The target was a MazG nucleotide pyrophosphohydrolase domain-containing protein from Fusobacterium.

Target sequence: MIKYNSDIEILLNNQSSEVNKTIVIEELSELQKEICKDLRGYYRREEIKEEMADVYICLQLLKEIYNFSDEELEKMYRRKMIRNIQRIKEG

Starting antibody Fv, numbered sequentially along each chain: VH: EVQLQQSGAELVKPGASVKLSCKASGYTFTNHDMHWVKQRPGRGLEWIGRIYPGIDLTKYNLKFKSKATLTVDKPSSTAYMQLSSLTSEDSAVYYCARSGGPGLRGILYWGQGTTLTVSS VL: QAVVTQESALTTSPGETVTLTCRSSTGAVRYDNWANWVQEKPRHLFTGLIGGVSNRVPGVPARFSGSLIGNKAALTITGAQTEDEAIYFCALKHDTDWVFGGGTKLTVL

Predicted complex (target, then binder):
Amino acid sequence: MIKYNSDIEILLNNQSSEVNKTIVIEELSELQKEICKDLRGYYRREEIKEEMADVYICLQLLKEIYNFSDEELEKMYRRKMIRNIQRIKEG
Amino acid sequence: EVQLQQSGAELVKPGASVKLSCKASGYTFTNHDMHWVKQRPGRGLEWIGRIYPGIDLTKYNLKFKSKATLTVDKPSSTAYMQLSSLTSEDSAVYYCARSGGPGLRGILYWGQGTTLTVSS
Amino acid sequence: QAVVTQESALTTSPGETVTLTCRSSTGAVRYDNWANWVQEKPRHLFTGLIGGVSNRVPGVPARFSGSLIGNKAALTITGAQTEDEAIYFCALKHDTDWVFGGGTKLTVL
Repeated sequence: MIKYNSDIEILLNNQSSEVNKTIVIEELSELQKEICKDLRGYYRREEIKEEMADVYICLQLLKEIYNFSDEELEKMYRRKMIRNIQRIKEG
Repeated sequence: EVQLQQSGAELVKPGASVKLSCKASGYTFTNHDMHWVKQRPGRGLEWIGRIYPGIDLTKYNLKFKSKATLTVDKPSSTAYMQLSSLTSEDSAVYYCARSGGPGLRGILYWGQGTTLTVSS
Repeated sequence: QAVVTQESALTTSPGETVTLTCRSSTGAVRYDNWANWVQEKPRHLFTGLIGGVSNRVPGVPARFSGSLIGNKAALTITGAQTEDEAIYFCALKHDTDWVFGGGTKLTVL
């Protein structure tokens, strides 16, 4: 899953959960925008990489804000991957 | 095996300053907030503030902003709290305590406390 | 300005289930107030029990559990033991500051 980076402690402890959630919404929309640009023929490799990094940070923030353990997220990840593969096999 | 070893009891006079220490071991000192907490006789706990040693970033309870100064010495993994202009109201037990870390939000690993007595 | 309120005292018996609560003056206690619980025993011995509402600190007995019940954070001791006689504090994060409750003295008779 996502490796812990202790620098998220700065964000978690110096900003409210509301501020951090707002940042998450903004960063998710930035990655969406870059994927949309690529689908319209404007591929920007470095910008996609940047926004993916921001989303990794955001997922770590959400894990701590919502009190999820790495173990329970890993179990959910495995369940979802099995479901996705099954959908492909059925199609 | 997070361990927080605090300095010994202090007896000081009104108007003086004191610097309390908290030596950390068993974890990467720069990666976790260190909190300071005051306990007056009885049951109450008051959050004084915190410092993130990695970048010396502090936050204080407004009540203590002019009373306490939090610092660290990274090479020795030691946190400090200086209390200034001491009065009898500052007589208390003071704790350092570390944040819990990943998946453990809160103030969860405590030192043994330092008793401060302010007396004339 | 937030005030965190706990029962001042509770009495239970060995083997019983007891629940301590933690209420905030600002409204319902939420998952992101990061309710956490610490036990104080004689000679200023503080032991963290629960962080992030419900996550047990490694080494803490399984009889200690944390939850949100209604508008409060709760610490439940399932099958209380005589050594659980102690003072229990909760703390809540409001914005970037922490606020402790007044503590609950638990007596186990």

Nothing here was measured; all structures and effects on binding were computed predictions.

The first mutant carried heavy-chain Ile55Lys in CDR-H2, where isoleucine rested against target Ile10. With this substitution, the binder was predicted to grip about as tightly as the starting design, which remained the reference. Lysine kept the Ile10 contact and formed a salt bridge with target Asp7, perhaps gaining little more than it cost to draw both charges out of water.

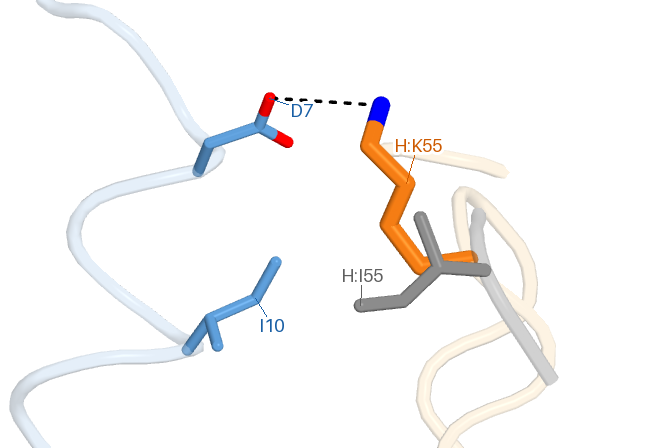
Heavy-chain Ile55Lys beside target Asp7 and Ile10, with the old side chain gray, the new one orange and target residues blue. The close-ups each come from a single predicted structure, whose polar contacts are dashed; a bond that most other predictions lack is treated as absent in the text.

Heavy-chain Asn31Tyr and Arg105Tyr came next. Asn31 in CDR-H1 had hydrogen-bonded to target Ser6, and Arg105 in CDR-H3 had formed salt bridges with target Glu9 and Glu64. The model suggested far lower affinity than before. It gave no reliable pose, so losing the positive charge between two glutamates was only a plausible cause.

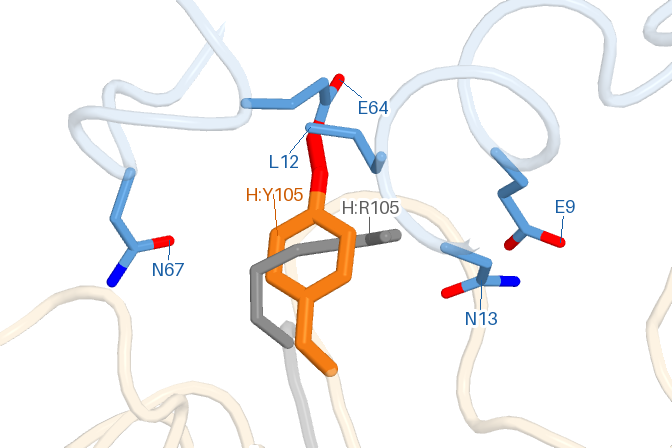
Heavy-chain Arg105Tyr near target Glu9, Asn13 and Glu64.

Another mutant paired heavy-chain Gly103Asn with light-chain Tyr31Thr. The glycine's backbone had bonded to target Glu64, while the tyrosine lay against target Ile65 and Tyr66 and hydrogen-bonded to Lys21 and, through its backbone, Asn67. Engagement was predicted to be severely impaired. The new contacts were uncertain, although threonine probably could not cover the same surface as the ring.

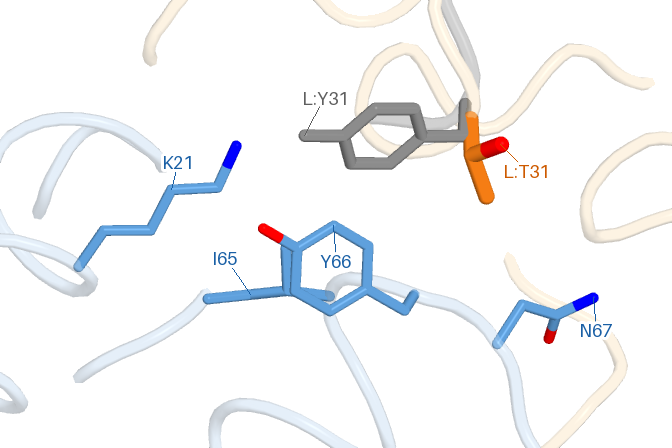
Light-chain Tyr31Thr with target Lys21, Ile65, Tyr66 and Asn67.

Heavy-chain Arg50Lys and Gly103Ala changed that glycine again, along with a CDR-H2 arginine that hydrogen-bonded to target Asn14 and the Asn13 backbone. Once both were made, the expected grip was far looser than the reference's. No dependable arrangement emerged to show which of these seemingly mild substitutions was responsible.

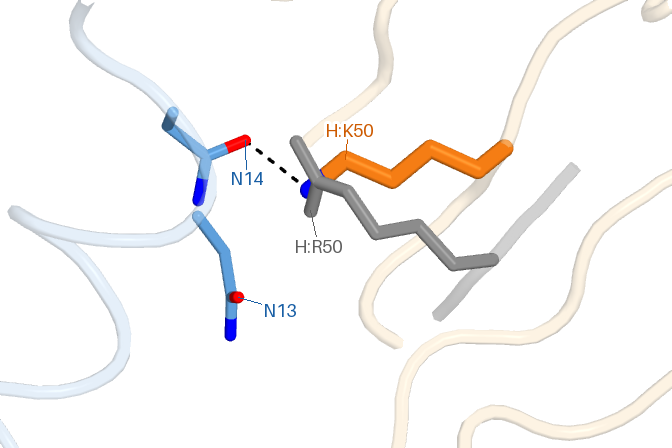
Heavy-chain Arg50Lys beside target Asn13 and Asn14.

Light-chain Trp34His replaced a CDR-L1 tryptophan that touched target Leu12 and Ile65 and bonded to the backbone of Glu64 and Ile65. The model put affinity higher than before, and this mutant became the reference. Histidine stayed against Ile65 and hydrogen-bonded to target Asn67, which lost its bond to light-chain Gly52. Light-chain Lys93 also gained a bond to target Asn13. The smaller, more polar ring may have better suited this junction of helix and loop.

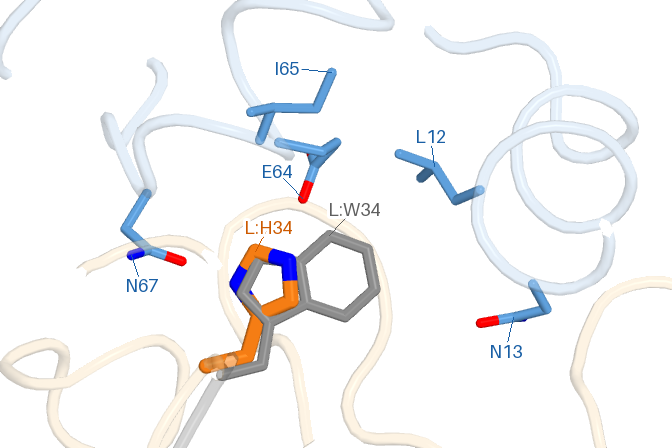
Light-chain Trp34His among target Leu12, Glu64, Ile65 and Asn67.

Light-chain Asp95Glu lengthened a CDR-L3 side chain that only grazed target Ser16. Predicted engagement was preserved, and the reference stood. Glutamate found no lasting partner, as might be expected of a like-for-like change at the rim.

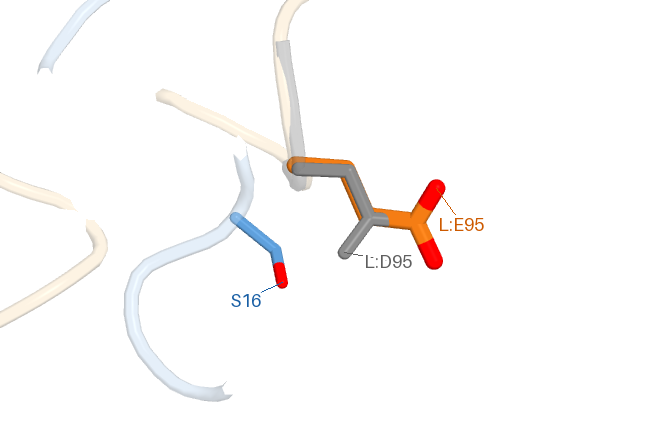
Light-chain Asp95Glu near target Ser16.

Heavy-chain Arg50Tyr and Leu104His replaced the arginine bonded to target Asn13 and Asn14 and a leucine that brushed target Glu64. The binder was then predicted to grip more loosely than the reference. Tyrosine leaned on Asn13 without hydrogen bonds, histidine made no stable contact, and heavy-chain Tyr52 lost its packing against target Glu9. The bulky ring may have disturbed its neighbours, though the histidine could also have been responsible.

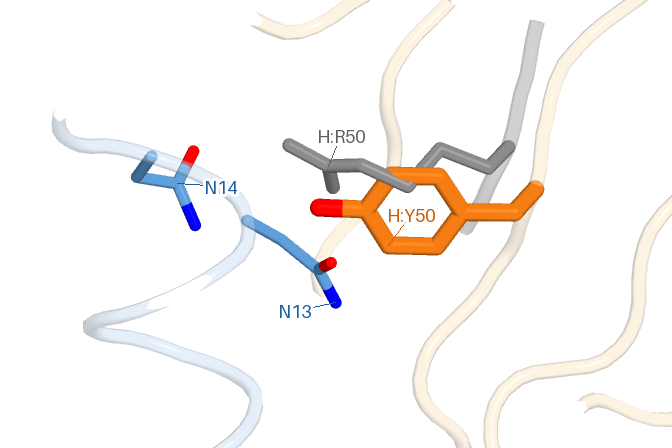
Heavy-chain Arg50Tyr with target Asn13 and Asn14.

Light-chain His34Thr was combined with light-chain Gly52His in CDR-L2. His34 had held target Ile65 and Asn67, while Gly52 scarcely reached Asn67. Modelled affinity fell sharply. The complex could not be placed with confidence, leaving both lost histidine contacts and crowding at position 52 as possible causes.

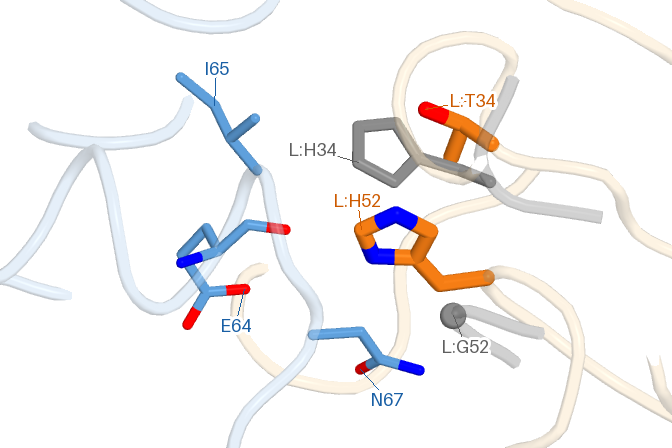
Light-chain Gly52His and His34Thr near target Glu64, Ile65 and Asn67.

Light-chain His34Thr was then paired with light-chain Asn55His, at an asparagine bonded to the backbone of target Asn67. With both in place, computed engagement was greatly impaired. His55 kept that backbone bond, whereas Thr34 lost target Ile65 and hardly met Asn67. This pointed to threonine being too short, although it was never tested alone.

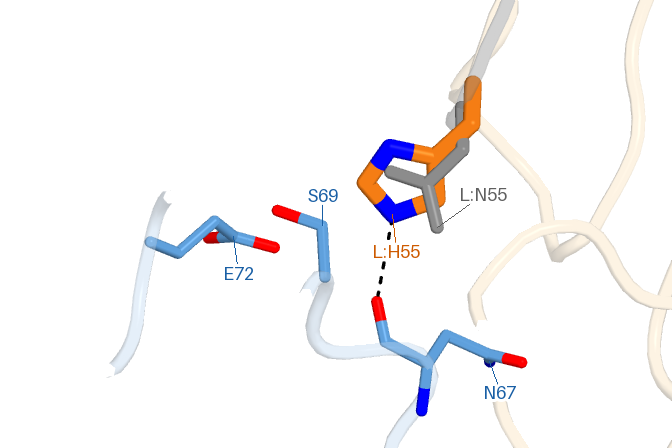
Light-chain Asn55His beside target Asn67, Ser69 and Glu72.

Heavy-chain Arg50Leu and Pro102Ser altered the arginine at target Asn13 and Asn14 and a CDR-H3 proline resting on target Tyr4. This mutant was predicted to grip more tightly and became the reference, retaining light-chain His34. Leucine gave up the arginine's hydrogen bonds but still touched Asn13. Serine kept the Tyr4 contact and added hydrogen bonds to target Lys63 and Glu64. A small hydroxyl plausibly suited those charged neighbours, but neither substitution could be credited separately.

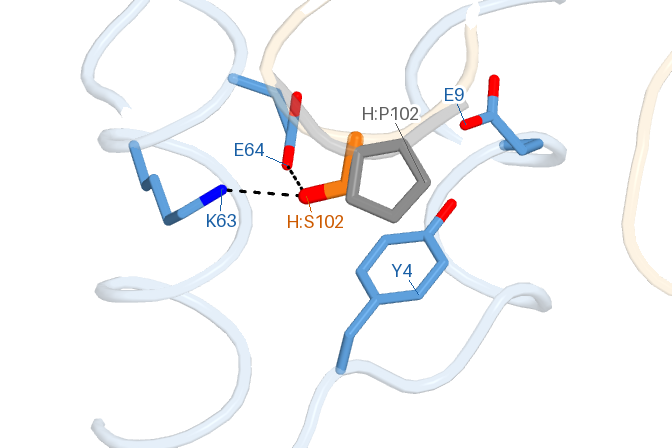
Heavy-chain Pro102Ser among target Tyr4, Glu9, Lys63 and Glu64.

Heavy-chain Asp33Ile and Arg105Tyr followed. Asp33 in CDR-H1 had hydrogen-bonded to target Asn13 while lying against the similarly charged Glu9, and Arg105 had bridged target Glu9 and Glu64. The model suggested lower affinity. Both new residues touched Glu9, and the tyrosine also met target Leu12 and bonded to Asn13. These contacts apparently did not make up for the missing salt bridges and lost bonds to target Ser6.

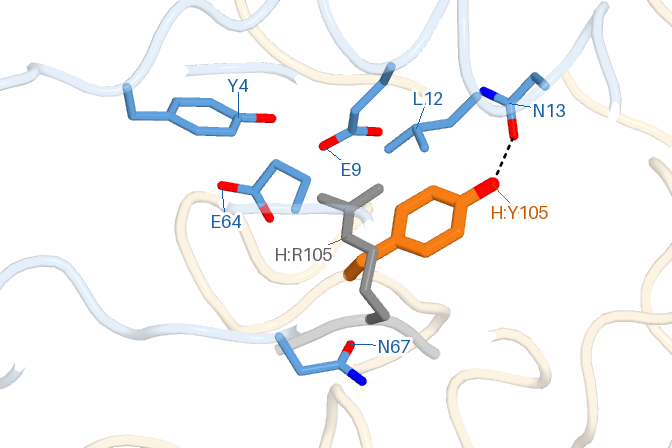
Heavy-chain Arg105Tyr with target Glu9, Leu12, Asn13 and Glu64.

Heavy-chain Asp33Asn and Ser102Val removed the charge beside target Glu9 and the hydroxyl facing target Lys63 and Glu64. Engagement was expected to be impaired. Asparagine hydrogen-bonded to target Glu9 and Asn13, but valine made only glancing contacts, and heavy-chain Gly103 lost its bond to Glu64. The losses in CDR-H3 seemed the likelier cause.

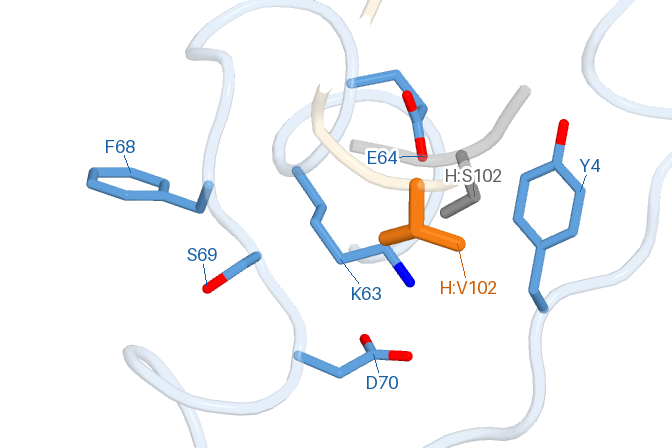
Heavy-chain Ser102Val near target Tyr4, Lys63, Glu64, Ser69 and Asp70.

Heavy-chain Asp33His and light-chain Gly52Asn changed the aspartate bonded to target Asn13 and the glycine skirting target Asn67. Once they were made, the predicted grip was much looser than the reference's. Either larger side chain might have crowded the interface, but there was no trustworthy pose to check.

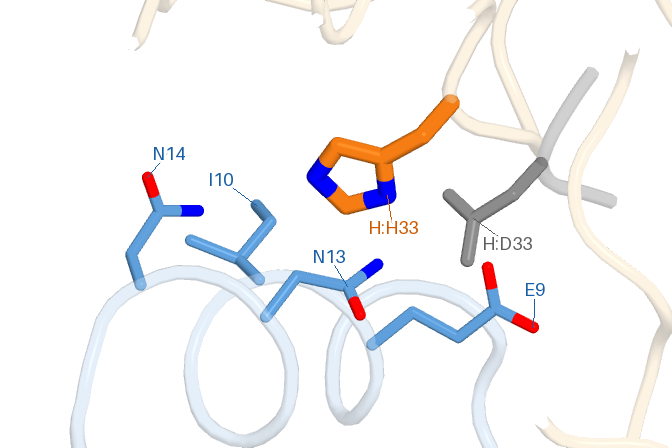
Heavy-chain Asp33His beside target Glu9, Ile10, Asn13 and Asn14.

Light-chain Gly52Tyr alone put a ring where glycine had lightly touched target Asn67. The model left affinity far lower than before. Tyrosine pressed against Asn67 and bonded to the backbone of target Ile65, but heavy-chain Ser102 lost its bond to target Lys63, as did heavy-chain Gly103 to target Glu64. Added bulk on one chain seemed to have displaced contacts on the other.

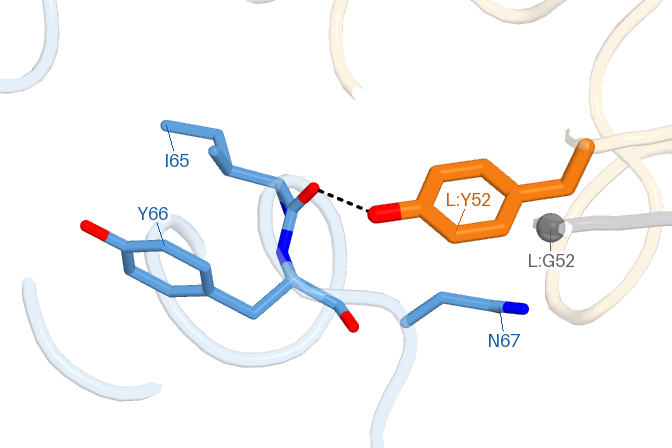
Light-chain Gly52Tyr with target Ile65, Tyr66 and Asn67.

Heavy-chain Asp33Leu exchanged the aspartate at target Glu9 and Asn13 for a nonpolar residue of similar shape. Predicted engagement was badly impaired. Leucine still touched Glu9 but could not hydrogen-bond to Asn13, and the contacts around target Ser6 were rearranged. Keeping a polar partner for Asn13 probably mattered more than relieving charge repulsion.

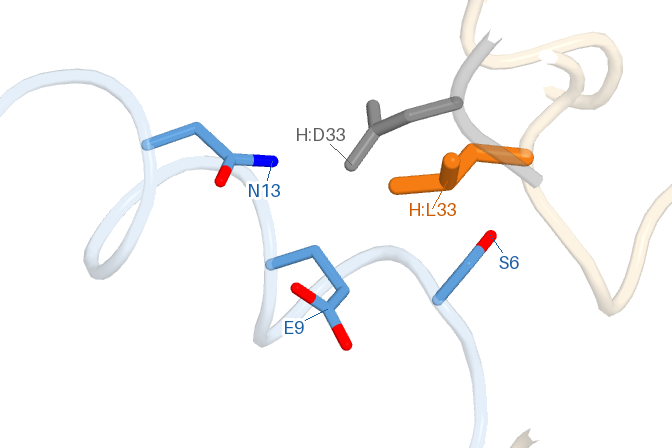
Heavy-chain Asp33Leu near target Ser6, Glu9 and Asn13.

Heavy-chain Ile55Lys returned alongside heavy-chain Asp56Glu. The isoleucine had rested on target Ile10, and the aspartate had no consistent target partner. With both substitutions, the binder was predicted to grip more tightly, and it became the reference. Lysine again touched Ile10 and paired with target Asp7, while Glu56 stayed out of steady contact. Since lysine alone had been neutral earlier, these contacts did not fully explain the gain; Glu56 or the intervening substitutions may have helped indirectly.

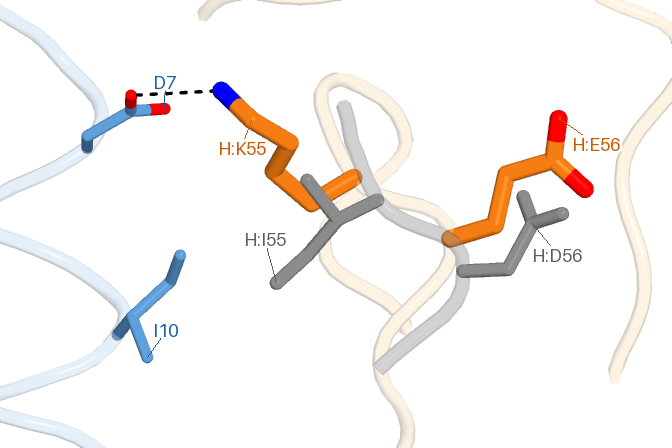
Heavy-chain Ile55Lys and Asp56Glu beside target Asp7 and Ile10.

Heavy-chain Gly103Asp added a charge at the glycine whose backbone bonded to target Glu64. The model suggested lower affinity, so the reference was kept. Aspartate formed a salt bridge with target Lys63 and touched Ser69, but lost the backbone bond and approached the negative target Asp70. As the asparagine and alanine mutants had also fared poorly, this loop may have depended on glycine's small size or flexibility.

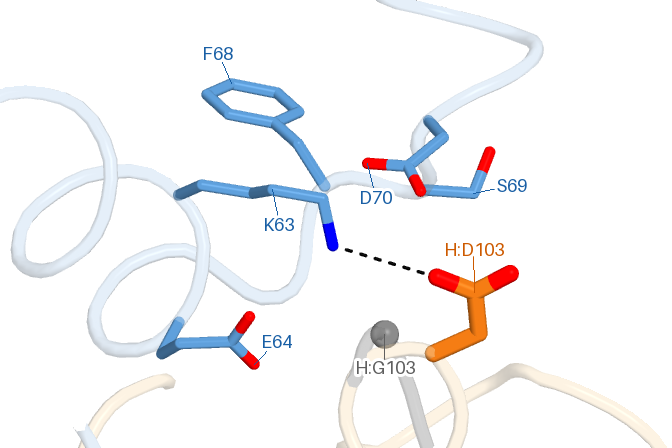
Heavy-chain Gly103Asp among target Lys63, Glu64, Ser69 and Asp70.

The best design combined light-chain Trp34His with heavy-chain Arg50Leu, Ile55Lys, Asp56Glu and Pro102Ser. It was predicted to bind far better than the start, with moderate confidence in its modelled interface.

Final sequence: VH: EVQLQQSGAELVKPGASVKLSCKASGYTFTNHDMHWVKQRPGRGLEWIGLIYPGKELTKYNLKFKSKATLTVDKPSSTAYMQLSSLTSEDSAVYYCARSGGSGLRGILYWGQGTTLTVSS VL: QAVVTQESALTTSPGETVTLTCRSSTGAVRYDNHANWVQEKPRHLFTGLIGGVSNRVPGVPARFSGSLIGNKAALTITGAQTEDEAIYFCALKHDTDWVFGGGTKLTVL

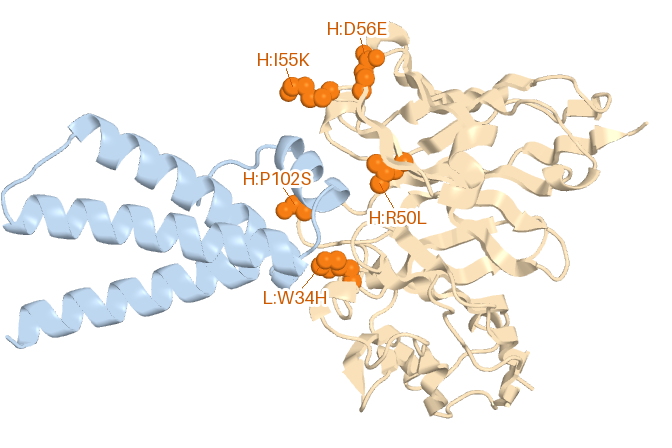
The final complex, with the target pale blue, the binder pale orange and side chains that differ from the start as orange spheres.

Along the target helix from Ser6 to Asn14, the predictions favored a heavy chain with polar Asp33 facing target Asn13, aromatic Tyr52 lying across the helix's start, and Leu50 and Leu57 providing packing. Heavy-chain Lys55, accompanied by Glu56, complemented target Asp7. Around target Glu9, Lys63 and Glu64, they favored a small hydrogen-bonding residue at heavy-chain 102, glycine at 103 and positively charged arginine at 105. In the light chain, the preferred design set the rings of Tyr31 and His34 against target Ile65 and Asn67, and acidic Asp32 against target Lys21.

The predictions argued against bulk at light-chain 52, a nonpolar residue at heavy-chain 33 and side chains at heavy-chain 103. On the weaker evidence of paired substitutions, they also disfavored threonine at light-chain 31 or 34, valine at heavy-chain 102 and tyrosine at heavy-chain 105.